# Substitutions in a minibinder against a TNase-like domain

The target was a TNase-like domain-containing protein from Comamonadaceae.

Target sequence: MSFTAAVLMCLVVHVSDGDSLFARCHESDSTASWPVKIRIAEIDAPELKQNFGREAKSHLETLCLRQTAEITPVTRDQYERLVAHVRCSGTNVAQDQLSHGYAWVYTWRSRKNAALQAMQTRAQEQRVGLWSEARPQAPWNYRKQHVPYSQE

Starting binder sequence: MSKKQKLYQSILLGFDYAVDKGKAKEYLKYLKENGYKDMAKKVYYVSLEEYEDDLLTDEELEKILN

The predicted pose of the binder on its target:
Amino acid sequence: MSFTAAVLMCLVVHVSDGDSLFARCHESDSTASWPVKIRIAEIDAPELKQNFGREAKSHLETLCLRQTAEITPVTRDQYERLVAHVRCSGTNVAQDQLSHGYAWVYTWRSRKNAALQAMQTRAQEQRVGLWSEARPQAPWNYRKQHVPYSQE
Amino acid sequence: MSKKQKLYQSILLGFDYAVDKGKAKEYLKYLKENGYKDMAKKVYYVSLEEYEDDLLTDEELEKILN
Repeated sequence: MSFTAAVLMCLVVHVSDGDSLFARCHESDSTASWPVKIRIAEIDAPELKQNFGREAKSHLETLCLRQTAEITPVTRDQYERLVAHVRCSGTNVAQDQLSHGYAWVYTWRSRKNAALQAMQTRAQEQRVGLWSEARPQAPWNYRKQHVPYSQE
Repeated sequence: MSKKQKLYQSILLGFDYAVDKGKAKEYLKYLKENGYKDMAKKVYYVSLEEYEDDLLTDEELEKILN
């Protein structure tokens, strides 16, 4: 990687689910801070109604809520969320969610991250978190097959 | 960020709080009553994409926003 991204220091004020949060960041004028919705890069956590969705959210709250986080922007997605790497209290959040079995590795543009893959593999071997289920369902498969309102 | 984007982010945060408390309908009604009907629709549909679940039926949403 040849691009240097600025690191933002932002106060985490809300956790939406296991891979999304709001943090208040200051603009360069520094007169105020504003909430920014952040999607944690390279992982996909269970949906809130999916098994382990609430647990993944709660764990991320333990790591980040009311903490100043280091935010390294990657891009903005189609929902105007800031896709970013996040560290809370020195902890890489993507790695920590993976190591506890609260997220799946999400490989964007076919790029593999060996460190994240190793974290997931260890969580699988140890059957922690969502890996304690006999047939864990990836969130992207849950989203494809789930019909929120089917009563017609 | 522009003033409109800052407002959008604040409203989106408020909606996430409201969902946590089971008060999504009340929040959307509040937005409509305060002149933010178009943003209320945007926030709701963005939240559907994020959550992958319907929070309201189409009929419920229409009733609140009209």

All structures and effects on binding described here were computed, not measured.

## Lys6→Gly + Glu50→Trp

Lys6→Gly + Glu50→Trp ranked lower than the starting design, which remained the current lead. Binder Lys6 had formed a salt bridge with target Glu27 and rested against target Trp34, while binder Glu50 had paired with target Lys37. The candidate could not be placed reliably, perhaps because both charge pairs were removed.

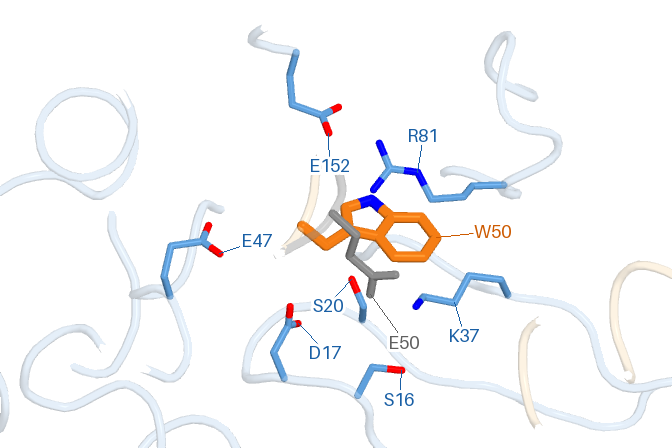
Glu50→Trp, with the old side chain in gray, the new one in orange, and target residues including Asp17, Lys37 and Arg81 in blue. Dashes in these pictures mark polar contacts in a single prediction; the text counts only contacts that most of the models share.

## Tyr8→Asp

Tyr8→Asp was predicted to weaken binding greatly. Binder Tyr8, in the first helix, had only grazed target Tyr79, so lost contact hardly explained why the binding mode became uncertain. Aspartate's negative charge or its poor fit to a helix may have mattered more.

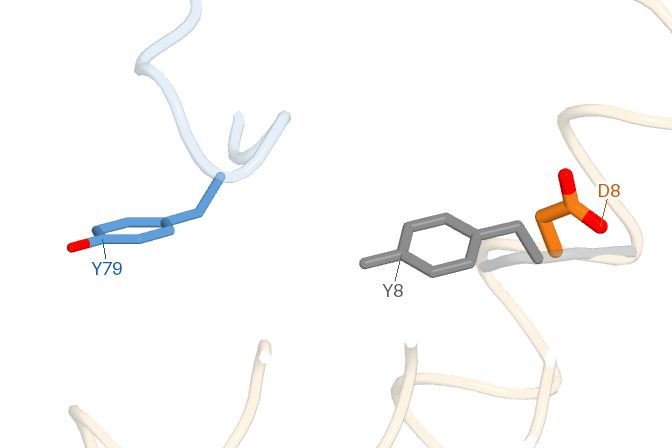
Tyr8→Asp overlaid on the earlier pose, beside target Tyr79.

## Gln9→Trp + Val46→Leu

With Gln9→Trp + Val46→Leu, the design ranked far lower. Binder Gln9 had touched target Pro35 and hydrogen-bonded to the backbone of target Lys37. Val46, in the binder's third helix, had leaned on target Tyr79. No dependable complex emerged, and either larger side chain could have crowded its site.

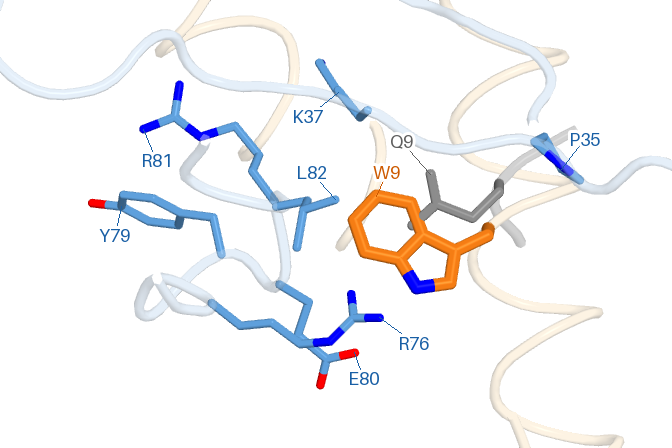
Gln9→Trp among target residues including Pro35, Lys37 and Glu80.

## Gln9→Leu + Leu13→Pro + Asp16→Glu

Gln9→Leu + Leu13→Pro + Asp16→Glu fell far below the current lead, and its position on the target was unresolved. All three sites lay in the binder's first helix, where Leu13 had nestled against target His14, Phe22 and Pro35. A helix-breaking proline was a plausible cause, although it was not tested alone.

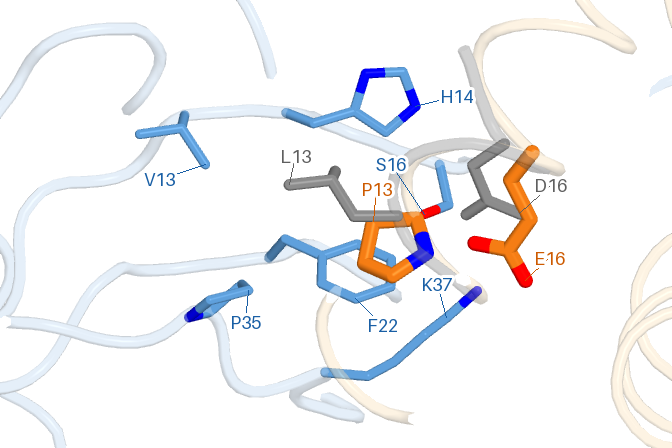
Leu13→Pro and Asp16→Glu overlaid on the earlier pose, near target His14, Ser16, Phe22 and Lys37.

## Gln9→Val + Lys42→Arg

Much weaker binding was predicted for Gln9→Val + Lys42→Arg, with no trustworthy placement. Valine lacked the amide that binder Gln9 offered the target backbone, whereas binder Lys42 had merely brushed target Glu80. That cast suspicion on position 9 without isolating it.

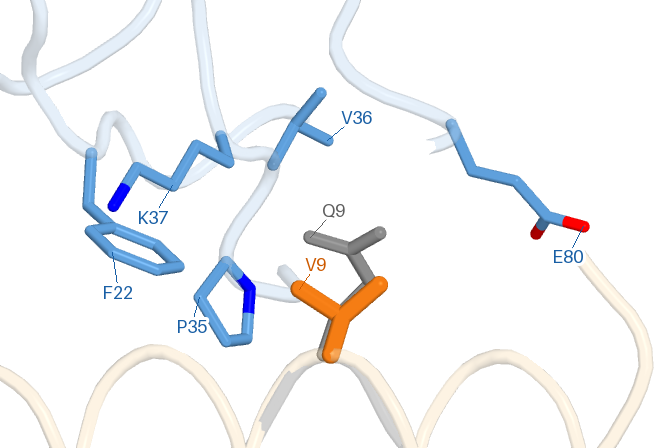
Gln9→Val overlaid on the earlier pose, near target Pro35, Lys37 and Glu80.

## Lys6→Leu + Glu50→Arg

Lys6→Leu + Glu50→Arg ranked much lower, and its contacts could not be assigned. Leucine removed the charge that had paired with target Glu27, while arginine put a positive charge where the binder had paired with target Lys37. Poorer charge matching probably contributed.

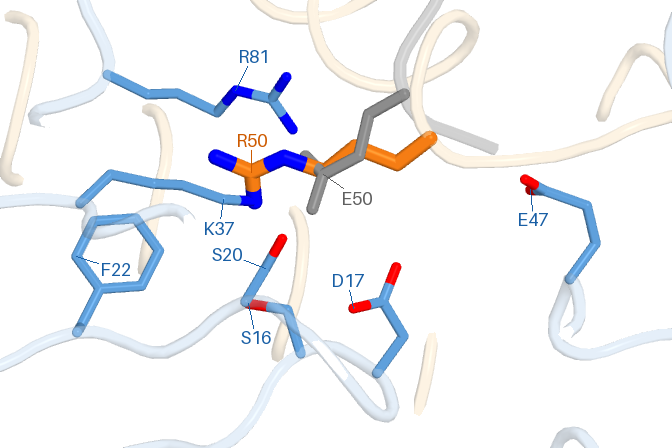
Glu50→Arg overlaid on the earlier pose, near target Asp17, Lys37 and Arg81.

## Leu13→Lys + Asp53→Lys

Leu13→Lys + Asp53→Lys was predicted to weaken binding sharply and gave no clear bound arrangement. One lysine replaced the binder's hydrophobic contact with target His14, Phe22 and Pro35. The other replaced an acidic loop residue beside target Lys49. Charge burial and repulsion were both possible costs.

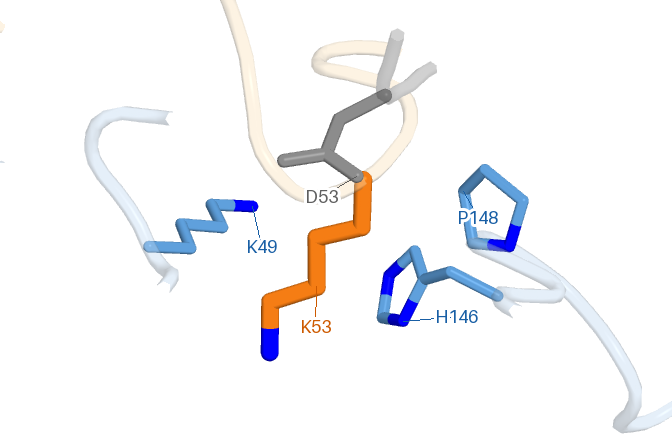
Asp53→Lys overlaid on the earlier pose, near target Lys49, His146 and Pro148.

## Met1→Glu + Asp20→Ser + Asp53→Tyr

The candidate carrying Met1→Glu + Asp20→Ser + Asp53→Tyr ranked far lower, with its docking in doubt. The backbone of binder Met1 had hydrogen-bonded to target Glu27, and binder Asp20 and Asp53 had met target Lys57 and Lys49, respectively. Adding an acid near glutamate while removing acids near lysines may have spoiled the electrostatic fit.

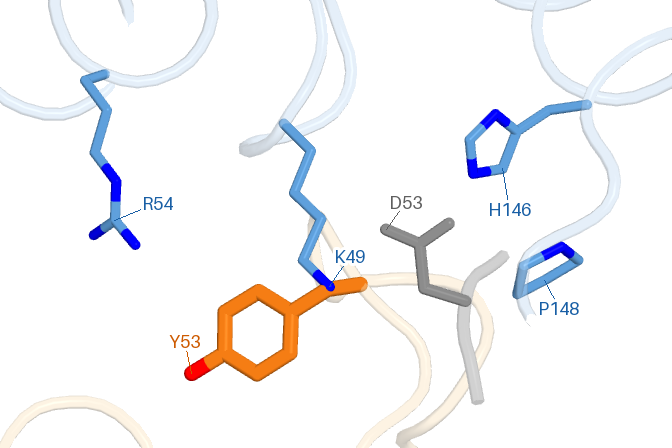
Asp53→Tyr overlaid on the earlier pose, near target Lys49, Arg54, His146 and Pro148.

## Asp54→Glu

Asp54→Glu left the ranking essentially unchanged and was not kept. Asp54, in a binder loop, had lain against target Tyr149, but glutamate found no lasting partner. Contacts of binder Glu52 with target Arg143 and binder Thr57 with target Tyr149 also disappeared, suggesting that these loop contacts contributed little.

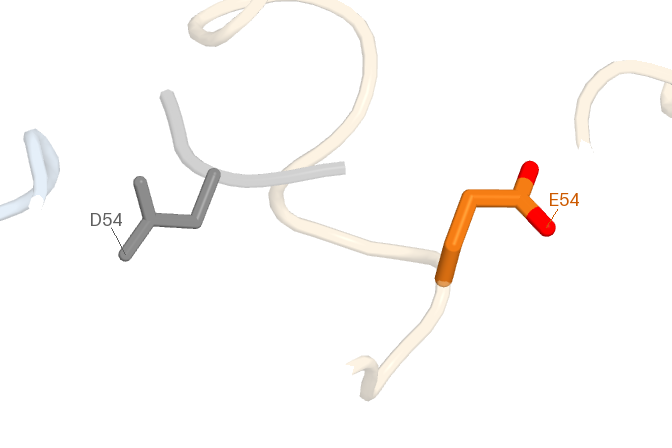
Asp54→Glu, with the old binder overlaid on the new pose and no target residue near enough to draw.

## Ser10→Val

Ser10→Val ranked about level with the current lead and was not carried forward. Valine settled against target Trp34 and Pro35, a nonpolar surface that serine had only skimmed. Any benefit may have been offset as binder Glu52 lost target Glu47 and binder Asp54 lost target Tyr149.

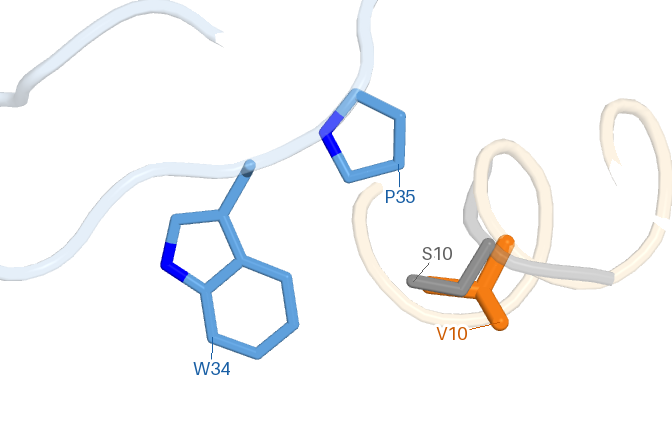
Ser10→Val beside target Trp34 and Pro35.

## Tyr17→Met

Tyr17→Met ranked higher and became the current lead. Binder Tyr17 had contacted target His14 and hydrogen-bonded to the backbone of target Val13. Methionine kept only the histidine contact, and binder Asp54 parted from target Tyr149. These losses did not explain the gain, though a flexible side chain may have fitted the histidine more comfortably.

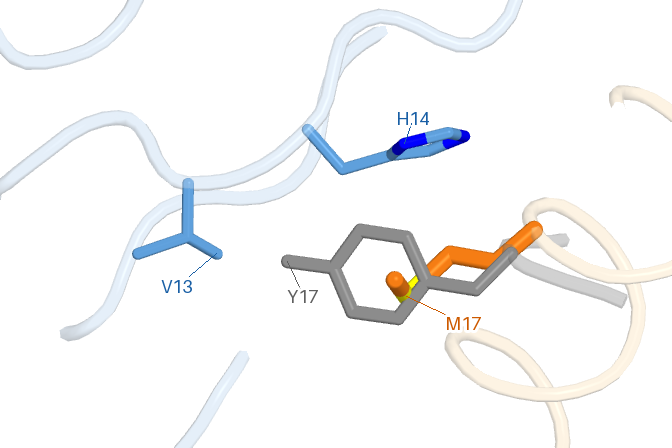
Tyr17→Met beside target Val13 and His14.

## Gln5→Lys + Lys6→Gly + Asp20→Ile

Built on the Met17 design, Gln5→Lys + Lys6→Gly + Asp20→Ile ranked far lower and yielded no credible complex. It replaced the binder's hydrogen-bond partner for target Glu80 at position 5 and its salt-bridge partners for target Glu27 and Lys57. Glycine may also have loosened the first helix.

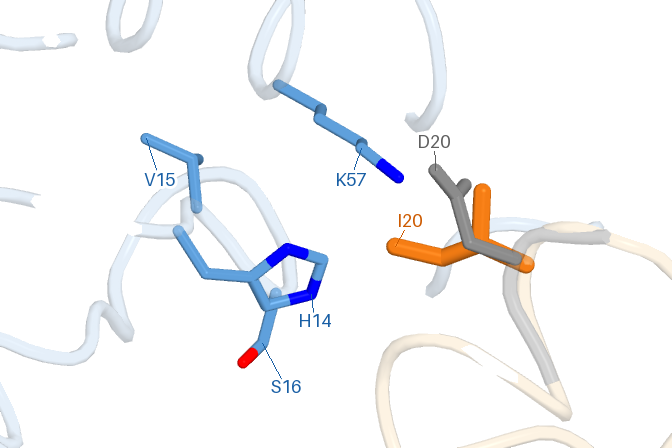
Asp20→Ile overlaid on the earlier pose, near target His14, Val15, Ser16 and Lys57.

## Asp16→Leu

On its own, Asp16→Leu was predicted to weaken binding severely. Binder Asp16 had hydrogen-bonded to target Ser16, formed a salt bridge with target Lys37 and touched target Phe22. Leucine could supply neither polar interaction, which likely explained why the candidate had no well-defined placement.

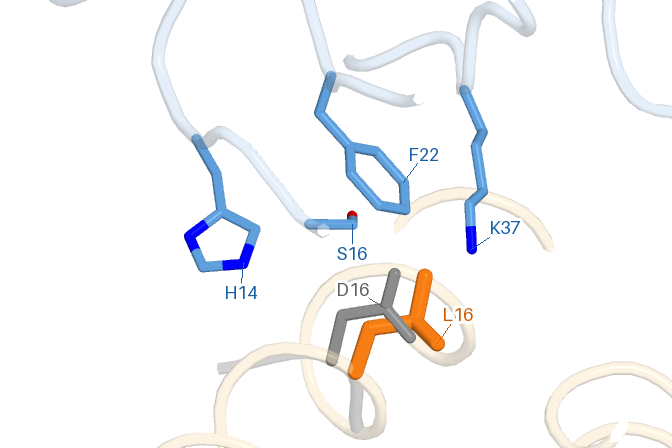
Asp16→Leu overlaid on the earlier pose, near target His14, Ser16, Phe22 and Lys37.

## Gln9→Leu + Glu50→Asn + Asp53→Trp

Gln9→Leu + Glu50→Asn + Asp53→Trp ranked lower. Binder Leu9 still met target Pro35 but lost glutamine's hydrogen bonds to the target backbone at Lys37 and Glu80. Binder Asn50 gave up salt bridges to target Lys37 and Arg81, and binder Leu12 also lost target Lys37. Closer contact between binder Trp53 and target Lys49 apparently did not compensate.

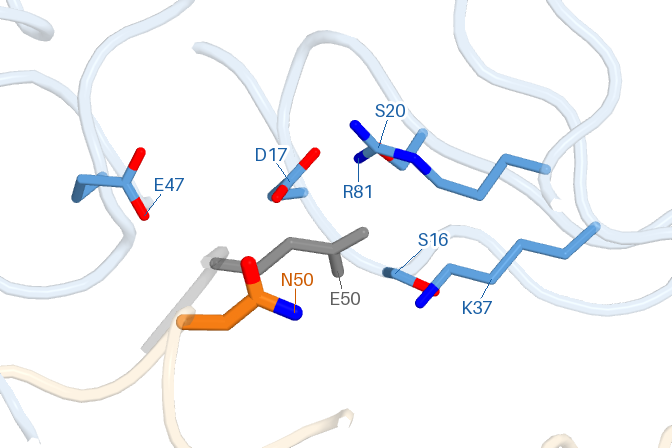
Glu50→Asn among target residues including Lys37, Glu47 and Arg81.

## Lys6→Met + Leu13→His + Glu50→Asp

A far lower ranking followed Lys6→Met + Leu13→His + Glu50→Asp, and the interface was too uncertain to read. Methionine could not form the salt bridge to target Glu27, and histidine made the site facing target Phe22 more polar. Aspartate kept its predecessor's charge but may have been too short for target Lys37 and Arg81.

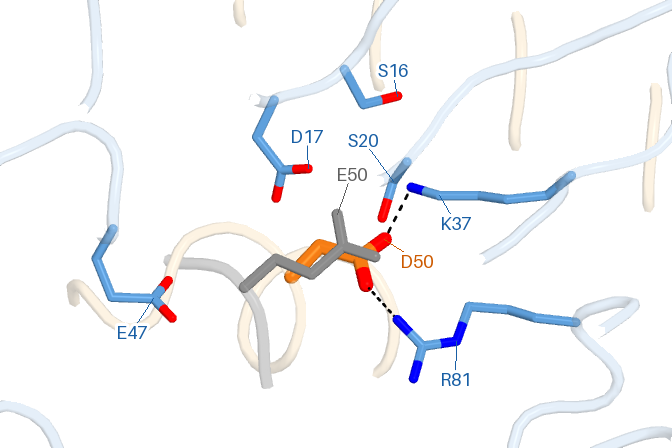
Glu50→Asp among target residues including Asp17, Lys37 and Arg81.

## Tyr8→Phe + Leu56→Pro

Tyr8→Phe + Leu56→Pro was predicted to strengthen binding, and both substitutions joined the current lead. Binder Phe8 lay against target Glu80, as tyrosine had in the Met17 design, while binder loop position 56 had no persistent target contact before or after.

Elsewhere, binder Lys42 reached target Glu80, and binder Glu49 exchanged its packing against target Tyr79 for a salt bridge with target Arg143. Binder Gln9 lost target Pro35, and binder Glu50 lost its salt bridge to target Arg81. Proline may have stiffened the loop, but neither substitution could be credited separately.

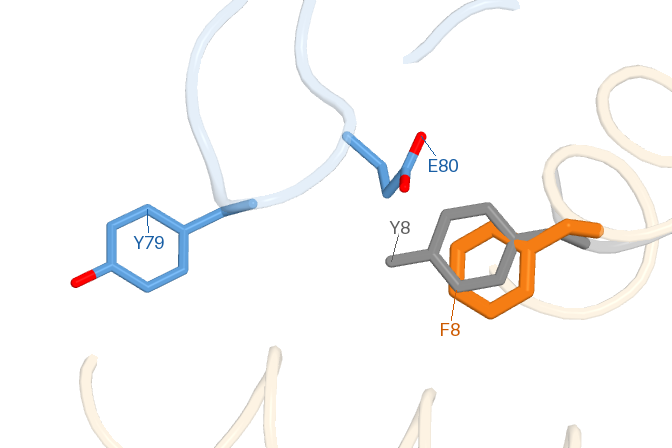
Tyr8→Phe beside target Tyr79 and Glu80.

## Leu12→Phe + Tyr51→Gly + Asp53→Glu

Leu12→Phe + Tyr51→Gly + Asp53→Glu ranked higher and was adopted as the current lead. Binder Phe12 kept leucine's contacts with target Phe22 and Lys37 and extended to target Glu80. Binder Glu53 met target Lys49 and hydrogen-bonded to target Tyr142, where aspartate had by then held no stable contact. Binder Gly51 gave up tyrosine's contact with target Leu48.

The binder's first helix also gained contacts with target Val13, His14 and Pro35. Binder Glu50 no longer sat close to the like-charged target Asp17, although binder Glu49 lost target Arg143. The larger ring, the longer acid and a more flexible loop could each have helped.

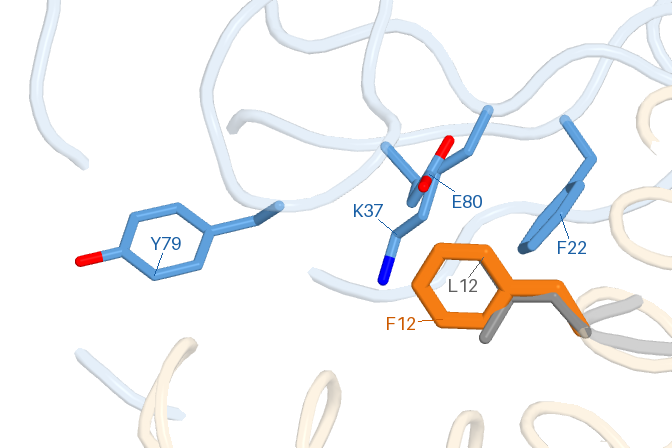
Leu12→Phe among target Phe22, Lys37, Tyr79 and Glu80.

## Leu48→Gln

Predicted binding hardly changed with Leu48→Gln, so leucine stayed. Leu48, in the binder's third helix, had rested on target Pro148 and Tyr149, whereas glutamine engaged neither consistently. That nonpolar contact therefore seemed dispensable.

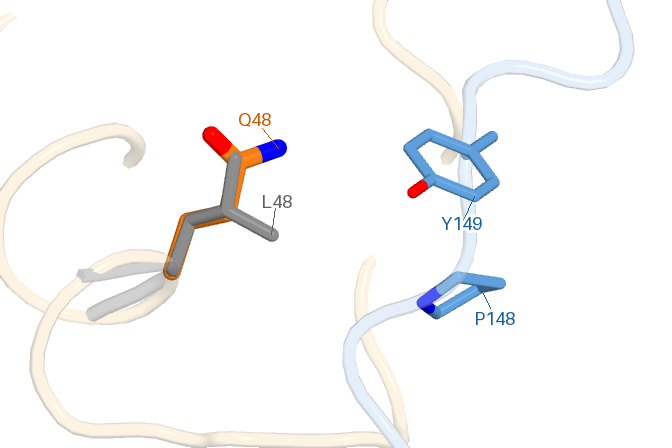
Leu48→Gln with target Pro148 and Tyr149.

## Asp16→Glu + Val43→Leu + Glu53→Asn

Asp16→Glu + Val43→Leu + Glu53→Asn ranked below the current lead. Binder Glu16 preserved the bonds to target Ser16 and Lys37 but lost target His14. Binder Asn53 kept target Lys49 but lost target Tyr142, and binder position 43 remained out of contact. Binder Gln9, Phe12 and Leu13 also lost target Pro35, Glu80 and Val13, respectively, hinting that the first helix had shifted.

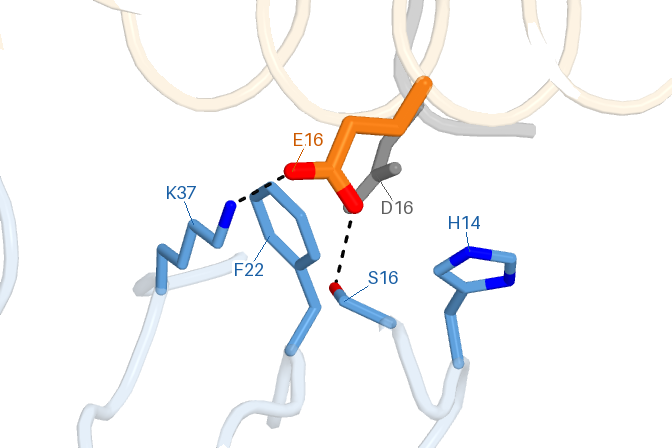
Asp16→Glu among target His14, Ser16, Phe22 and Lys37.

## Final design

The best design carried Tyr8→Phe + Leu12→Phe + Tyr17→Met + Tyr51→Gly + Asp53→Glu + Leu56→Pro. It ranked far higher than the start, and its interface was predicted with confidence.

Final binder sequence: MSKKQKLFQSIFLGFDMAVDKGKAKEYLKYLKENGYKDMAKKVYYVSLEEGEEDLPTDEELEKILN

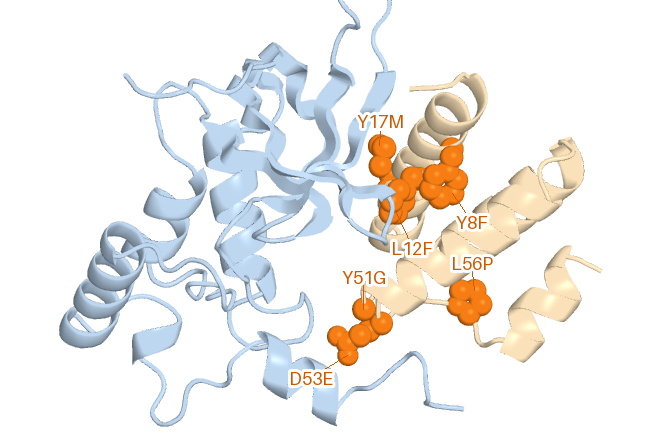
The final complex, with the target in pale blue, the binder in pale orange and side chains that differ from the start as orange spheres.

## What the predictions favored

The binder's first helix carried much of the interface. The predictions favored hydrophobic Phe12, Leu13 and Met17 over the target patch around His14, Phe22 and Pro35, along with an aromatic ring at binder position 8. Between these sat polar groups: the amide of binder Gln9 for the target backbone, and the acid of binder Asp16 for target Ser16 and Lys37. Single substitutions supported the choices at positions 8, 16 and 17, while the others rested on combinations.

Around this patch, the favored design matched charges. Binder Lys6 and Lys42 paired with target Glu27 and Glu80, binder Asp20 with target Lys57, and binder Glu50 with target Lys37 and Arg81. Binder Glu53 and Asp54 met target Lys49, with the glutamate also reaching target Tyr142. Binder positions 10, 48 and 54 each tolerated the one substitution tried.

The predictions argued most directly against aspartate at binder position 8 and leucine at 16. With less certainty, they also argued against replacing binder Gln9, putting proline or a polar residue at 13, and removing or reversing the charges at 6, 20 and 50.